Researcher: A helical tyrosine is the lone aromatic residue at this site on the target, an ArsR family transcriptional regulator from Carnobacteriaceae.

The target sequence is: MIDKETLENASLLFKALSDSTRLTIIYQLSLSEMNVNTIARTLHMEQSTVSHQLKILKSARLVKSRREGKTRIYSISDEHVQELISQVTSHVQEKRD

The starting minibinder, 93 residues long, is: SNDLKEVGIRTVTFNLPDGSTVNVAFIVYKDKDGVYKPVAMKSMSEEDLKKGVKVLLKMKLSTRRRLNRAIAKASEKGEKSLTMNLSKKDFLQ

Structure prediction before any mutation:
């Protein structure tokens, strides 16, 4: 049986993923790591909105960041998250007809 | 400030383990420190985009880092295209 802490953490992870804006951001980060300005430009969003959503994703351990010079680069946390996004994408893209 | 300058498009041809090929175009930026970064996919045909997204999402992160370094190196040389041979070990299981 899955323990209580693992179940709660998994629930928080899926809650962070269930928002369409956050899901859009994480799909972009699954394709390429980026800073806030590039995410905002790519998705046609305000930087403050992107920054807020990244904090939520980071808190859920779906993304991580590092400093590179004067910028902060965001990326997928690890290969488990990358695989999760790949599986979800493959599942929803399967032929329905 | 944090200014990314678009350098242009670099096309990568992926040779896949099943013998097929996929072409993906990346938009490459150069940051303030002179580092080339392949940051976004360029839309091509909708079909080619879907194939490219599928390849990228299934790559291991180590393979993705290798791809990013190859694009950066090609960009430093002024090369607009490159080929990357992928094996089954380059993909998530």

Modeller: All structures and binding outcomes here are computed, not measured. Each candidate is made from the incumbent, the best design so far, and compared with it.

Researcher: Binder L56, in helix 1, rests against target L31. Is L56M likely to make the binder stickier?

Modeller: No, likely less sticky. No reliable bound arrangement emerges, so contacts cannot explain the loss.

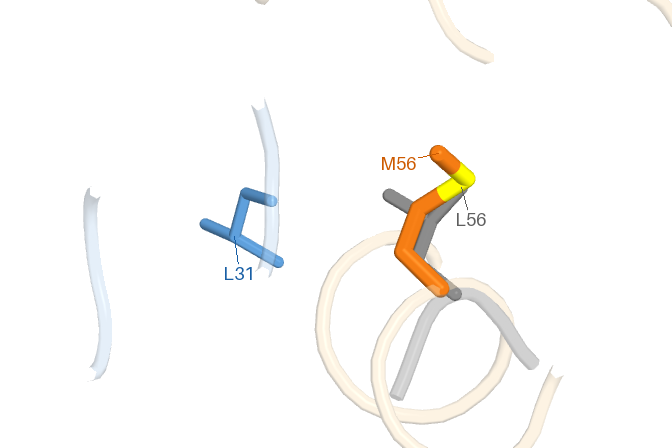
L56M beside target L31, with the old side chain gray, the new one orange and target residues blue. In every panel, a dashed line is a polar contact in that particular model; only those that persist from model to model count as bonds in the text.

Researcher: Binder K37, in strand 3, forms a salt bridge with target E68. Does binding get worse or better with K37Q?

Modeller: Far better, most likely, and this becomes the incumbent. Glutamine hydrogen-bonds to target T38 and the N35 backbone, lying against both residues and I73. Elsewhere, binder E6 pairs with target R41 and binder D31 bonds to target T71, though binder P38 loses its backbone bond to target S32. A neutral amide probably fits this polar patch better than a long, charged lysine.

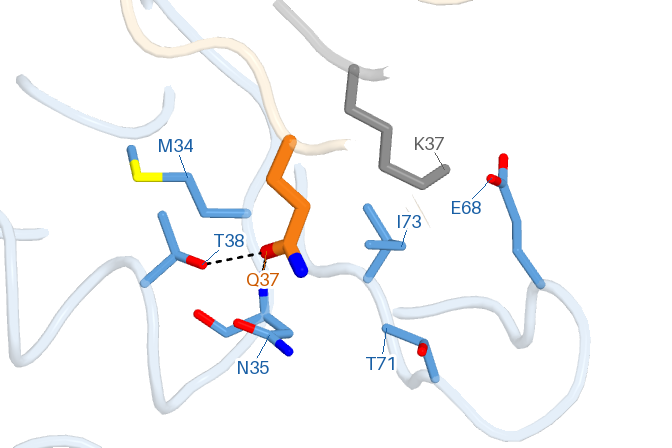
K37Q with target N35, T38, E68 and I73.

Researcher: In binder strand 2, Y29 leans on target T38 and R41, and D31 bonds to target N35 and T71. Binder Q37 holds the patch just described. Is the binder improved by Y29S+D31I+Q37N?

Modeller: It appears not; predicted binding worsens. Serine has no stable contact, isoleucine meets target E68 and I73, and asparagine only grazes the surface. The binder also shifts. Lost hydrogen bonds and aromatic packing may be responsible, but no edit can be singled out.

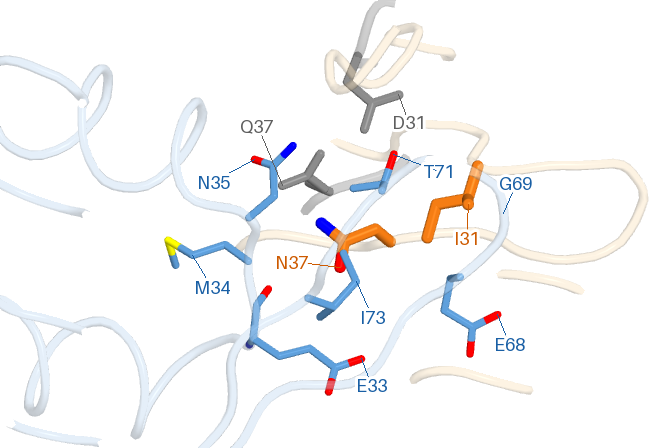
Q37N and D31I with target N35, E68, T71 and I73.

Researcher: Binder V35, in strand 3, touches target T71. Does V35Y hold on as well as before?

Modeller: No, it is predicted to hold on less well. Tyrosine lies against target E68 instead, and binder Q37 loses target I73. The bulky ring may disturb the neighbouring fit.

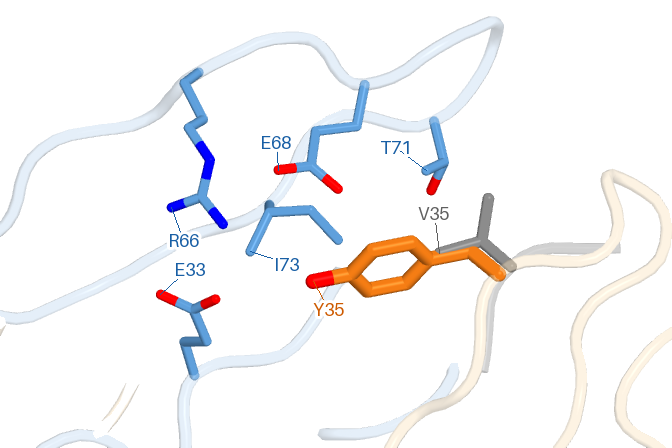
V35Y with target E68, T71 and I73.

Researcher: Binder L92, in a loop, lies against target E79 and Q82. How does L92Q compare with the incumbent?

Modeller: Its expected binding is about the same. Glutamine hydrogen-bonds to target E79, perhaps offsetting the lost packing. Ties like this are not carried forward.

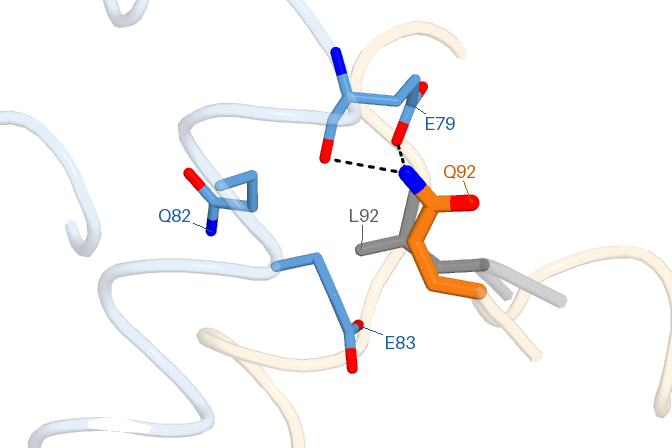
L92Q with target E79, Q82 and E83.

Researcher: Binder K50, in helix 1, has no lasting target contact. Is K50H likely to make it stickier?

Modeller: No, likely unchanged. Histidine only brushes target Q93, presumably too lightly to matter.

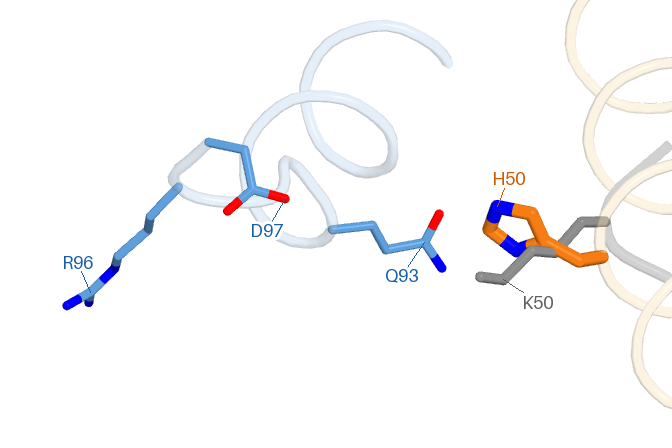
K50H with target Q93, R96 and D97.

Researcher: Binder L57, in helix 1, nestles against target S30, L31, S86 and T89, with a backbone hydrogen bond to Q82. Binder V35 touches target T71, and binder Q37 meets target N35, T38 and I73. Is binding worse or better with V35L+Q37H+L57T?

Modeller: Far worse, most likely. The new leucine reaches target E68, T71 and I73, but histidine sits on N35 and T38 without glutamine's hydrogen bonds, and threonine scarcely reaches the target helices. Weakening separate patches together could explain the drop, though each edit's share is unknown.

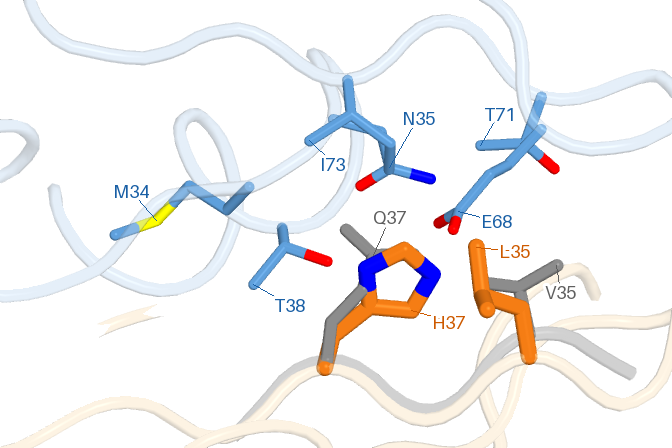
Q37H and V35L with target N35, T38, E68, T71 and I73.

Researcher: Is the binder improved by L57M, at that same position between the target helices?

Modeller: It appears not; predicted binding hardly changes. Methionine contacts target Y27, L31, I85 and S86 and keeps the backbone bond to Q82. Another sizeable nonpolar side chain seems able to fill this space.

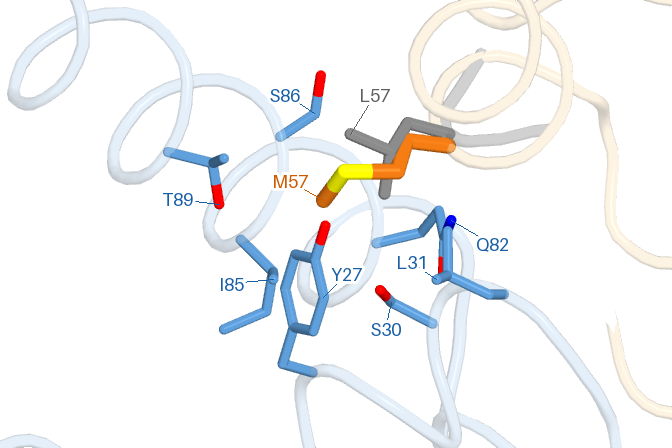
L57M with target Y27, L31, Q82, I85 and S86.

Researcher: Back at binder K50, which lacks a steady partner, does K50M hold on as well?

Modeller: Yes, about as well in the prediction. Methionine settles against target Q93, but this contact apparently adds little.

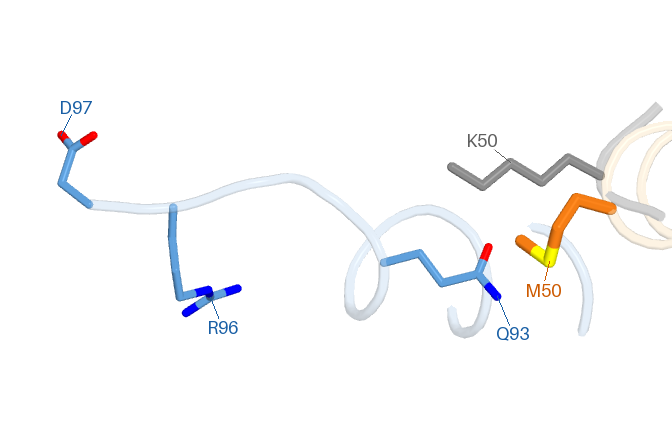
K50M with target Q93, R96 and D97.

Researcher: Binder L4, in strand 1, covers target N37, T38 and R41. Describe how L4V binds.

Modeller: It is modelled to bind much as the incumbent does. The packing gives way to a backbone hydrogen bond with target R41, and binder E6 loses its salt bridge there. The changes may roughly cancel.

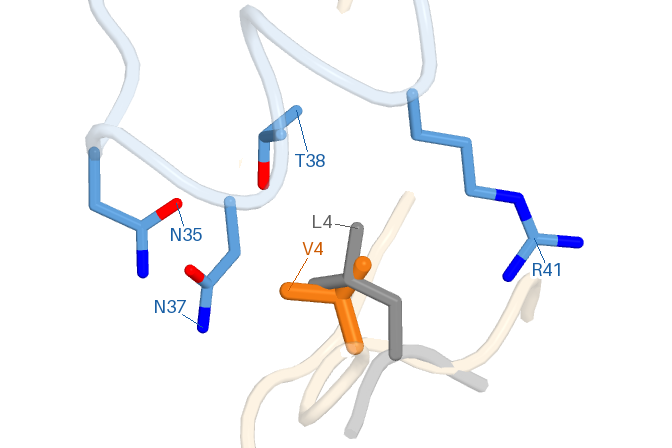
L4V with target N37, T38 and R41.

Researcher: Binder I9, in strand 1, has no regular target contact. In binder strand 3, Q37 bonds to target N35 and T38, and A40 makes a backbone bond to target S32. Is I9S+Q37T+A40L likely to be stickier?

Modeller: No, likely unchanged. Serine stays uninvolved, threonine rests on target M34 and T38, and leucine skims target L31. Binder P38 regains its backbone bond to target S32, which may help compensate. Glutamine's bonds thus seem replaceable in this combination.

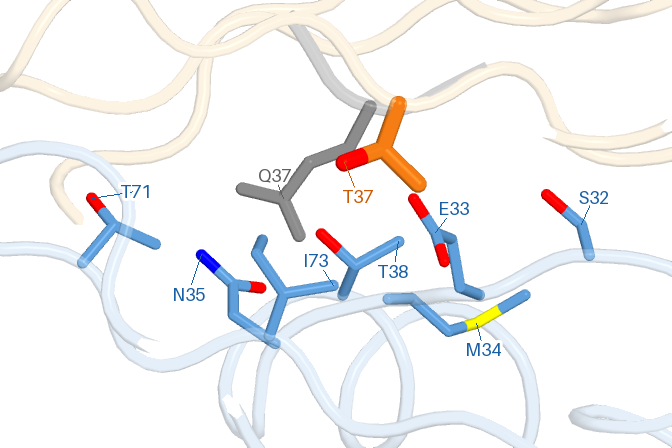
Q37T with target M34, N35 and T38.

Researcher: Binder D33, in a loop, lies against target K70. Does binding get worse or better with D33N?

Modeller: Better, most likely, so the incumbent now carries K37Q+D33N. Asparagine keeps the contact with target K70 and adds a hydrogen bond to T71, although binder D31 loses its bond to target N35. Unlike aspartate, the amide can donate hydrogen bonds, which may explain the gain.

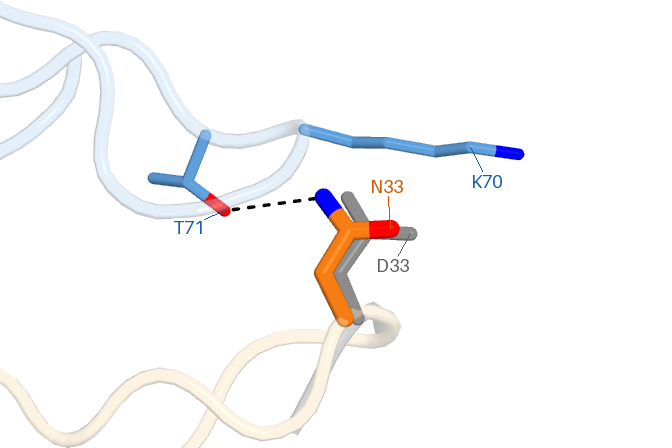
D33N with target K70 and T71.

Researcher: Binder R64, in helix 2, bonds to the backbone of target S30 and L31 and leans on L31. Is the binder improved by R64K?

Modeller: It appears not; predicted binding stays level. Lysine retains the bond to target S30 and the packing against L31, so either long, positive side chain seems adequate.

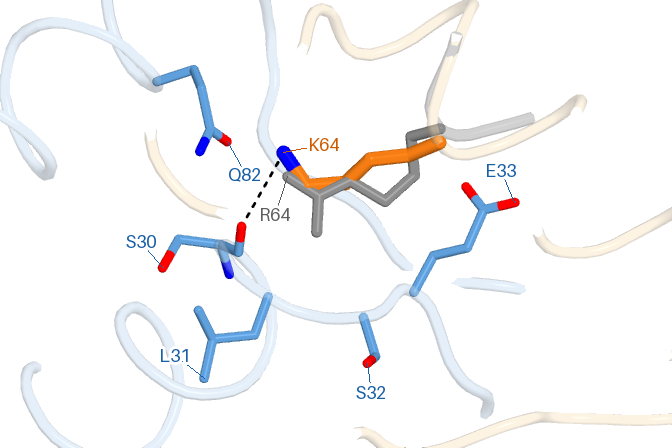
R64K with target S30 and L31.

Researcher: Binder I9 has no steady target partner. Does I9V hold on as well as before?

Modeller: Yes, it is expected to hold about as well. Valine makes no lasting contact either, which probably explains the tie.

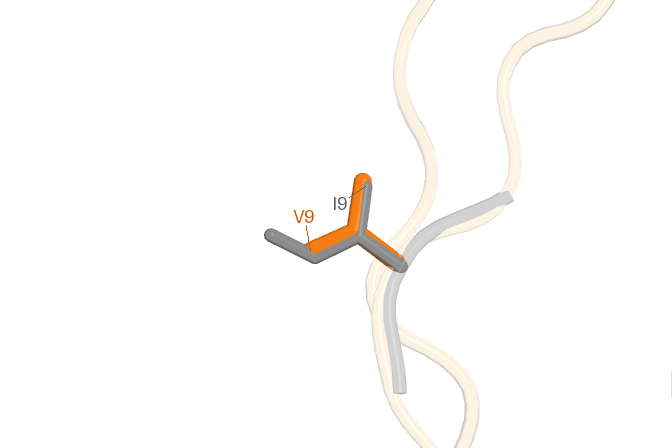
I9V, with no target residue close enough to draw.

Researcher: Binder S20, in strand 2, also lacks a stable contact. How does S20K compare?

Modeller: Its computed binding resembles the incumbent's. Lysine finds no partner, so its charge is presumably too distant to help.

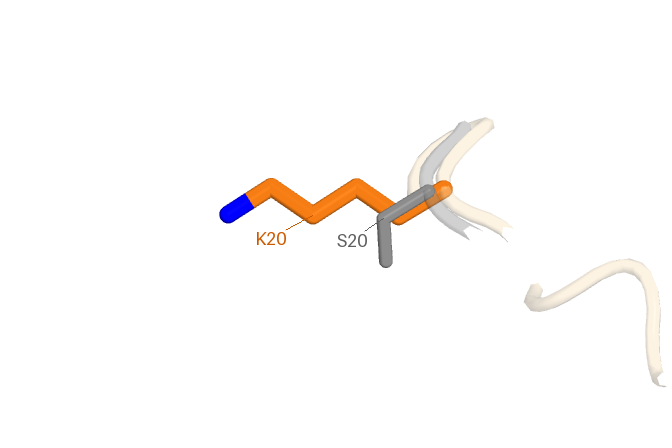
S20K, with no target residue near enough to show.

Researcher: Binder L61, in helix 2, sits against target D78, E79 and Q82, with a backbone bond to E79. Is L61N likely to be stickier?

Modeller: No, likely unchanged. Asparagine merely grazes target E79, and neighbouring packing is lost, while binder R65 gains a salt bridge with target E33. The contacts do not clearly explain why so much loss is tolerated.

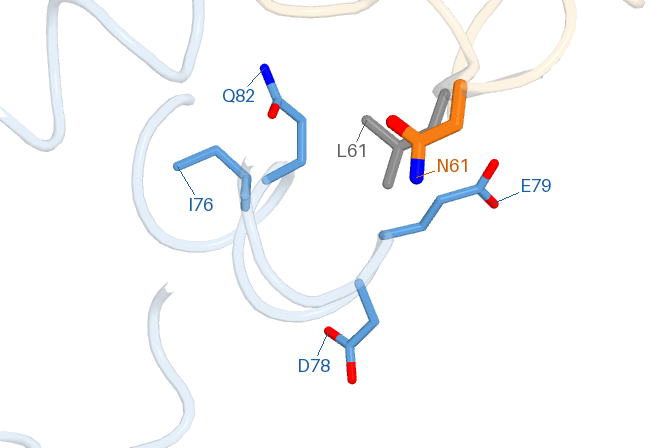
L61N with target I76, D78, E79 and Q82.

Researcher: Binder V53, in helix 1, just brushes target Y27 and L31. Binder A40 has its backbone bond to target S32, and binder R64 holds target S30 and L31. Is binding worse or better with A40M+V53E+R64K?

Modeller: Better, most likely, and this candidate becomes the incumbent. Glutamate lies against target Y27 and hydrogen-bonds to it, methionine lightly touches target L31 and S32, and lysine keeps contact with target S30 and L31. Binder D31 and P38 recover their bonds to target N35 and S32, respectively. A carboxylate suits a tyrosine hydroxyl, making V53E a plausible contributor, and R64K alone is neutral. Still, the gain belongs to the combination.

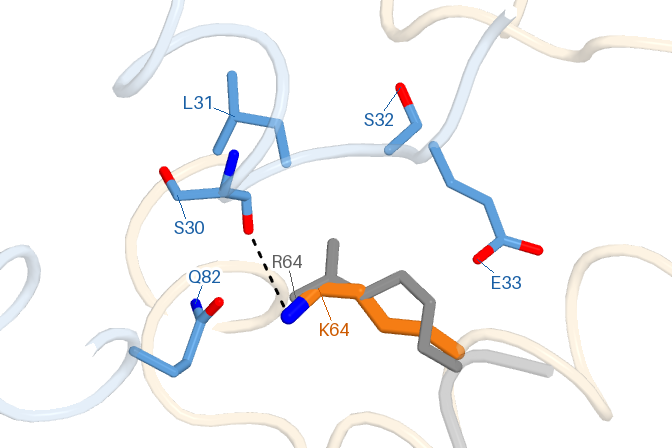
R64K with target S30, L31, S32 and E33.

Researcher: Which design is best overall?

Modeller: The one carrying D33N+K37Q+A40M+V53E+R64K. It is predicted to bind far better than the start, with a confidently modelled interface.

Its sequence is: SNDLKEVGIRTVTFNLPDGSTVNVAFIVYKDKNGVYQPVMMKSMSEEDLKKGEKVLLKMKLSTKRRLNRAIAKASEKGEKSLTMNLSKKDFLQ

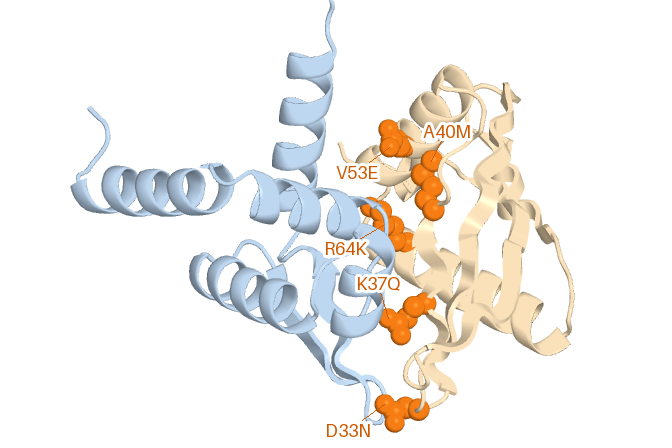
The whole final complex, with the target pale blue, the binder pale orange and side chains that differ from the start as orange spheres.

Researcher: What does this target want from a binder?

Modeller: The predictions favor neutral amides at binder positions 37 and 33: glutamine against target N35, T38 and I73, and asparagine beside target K70 and T71. Each beats a charged residue that has an oppositely charged target neighbour. Binder Y29, D31 and a compact V35 support that face.

Around target L31, they favor leucine at binder 56, leucine or methionine at 57, and arginine or lysine at 64. Glutamate at binder 53, facing target Y27, has support only within a combination. Binder positions 4, 9, 20, 50, 61 and 92 tolerate the edits tried without gaining.

The predictions argue against methionine at binder 56 and tyrosine at 35. They also disfavor combinations that give up the hydrogen bonds at binder 37 while shrinking 57 or stripping the contacts of 29 and 31.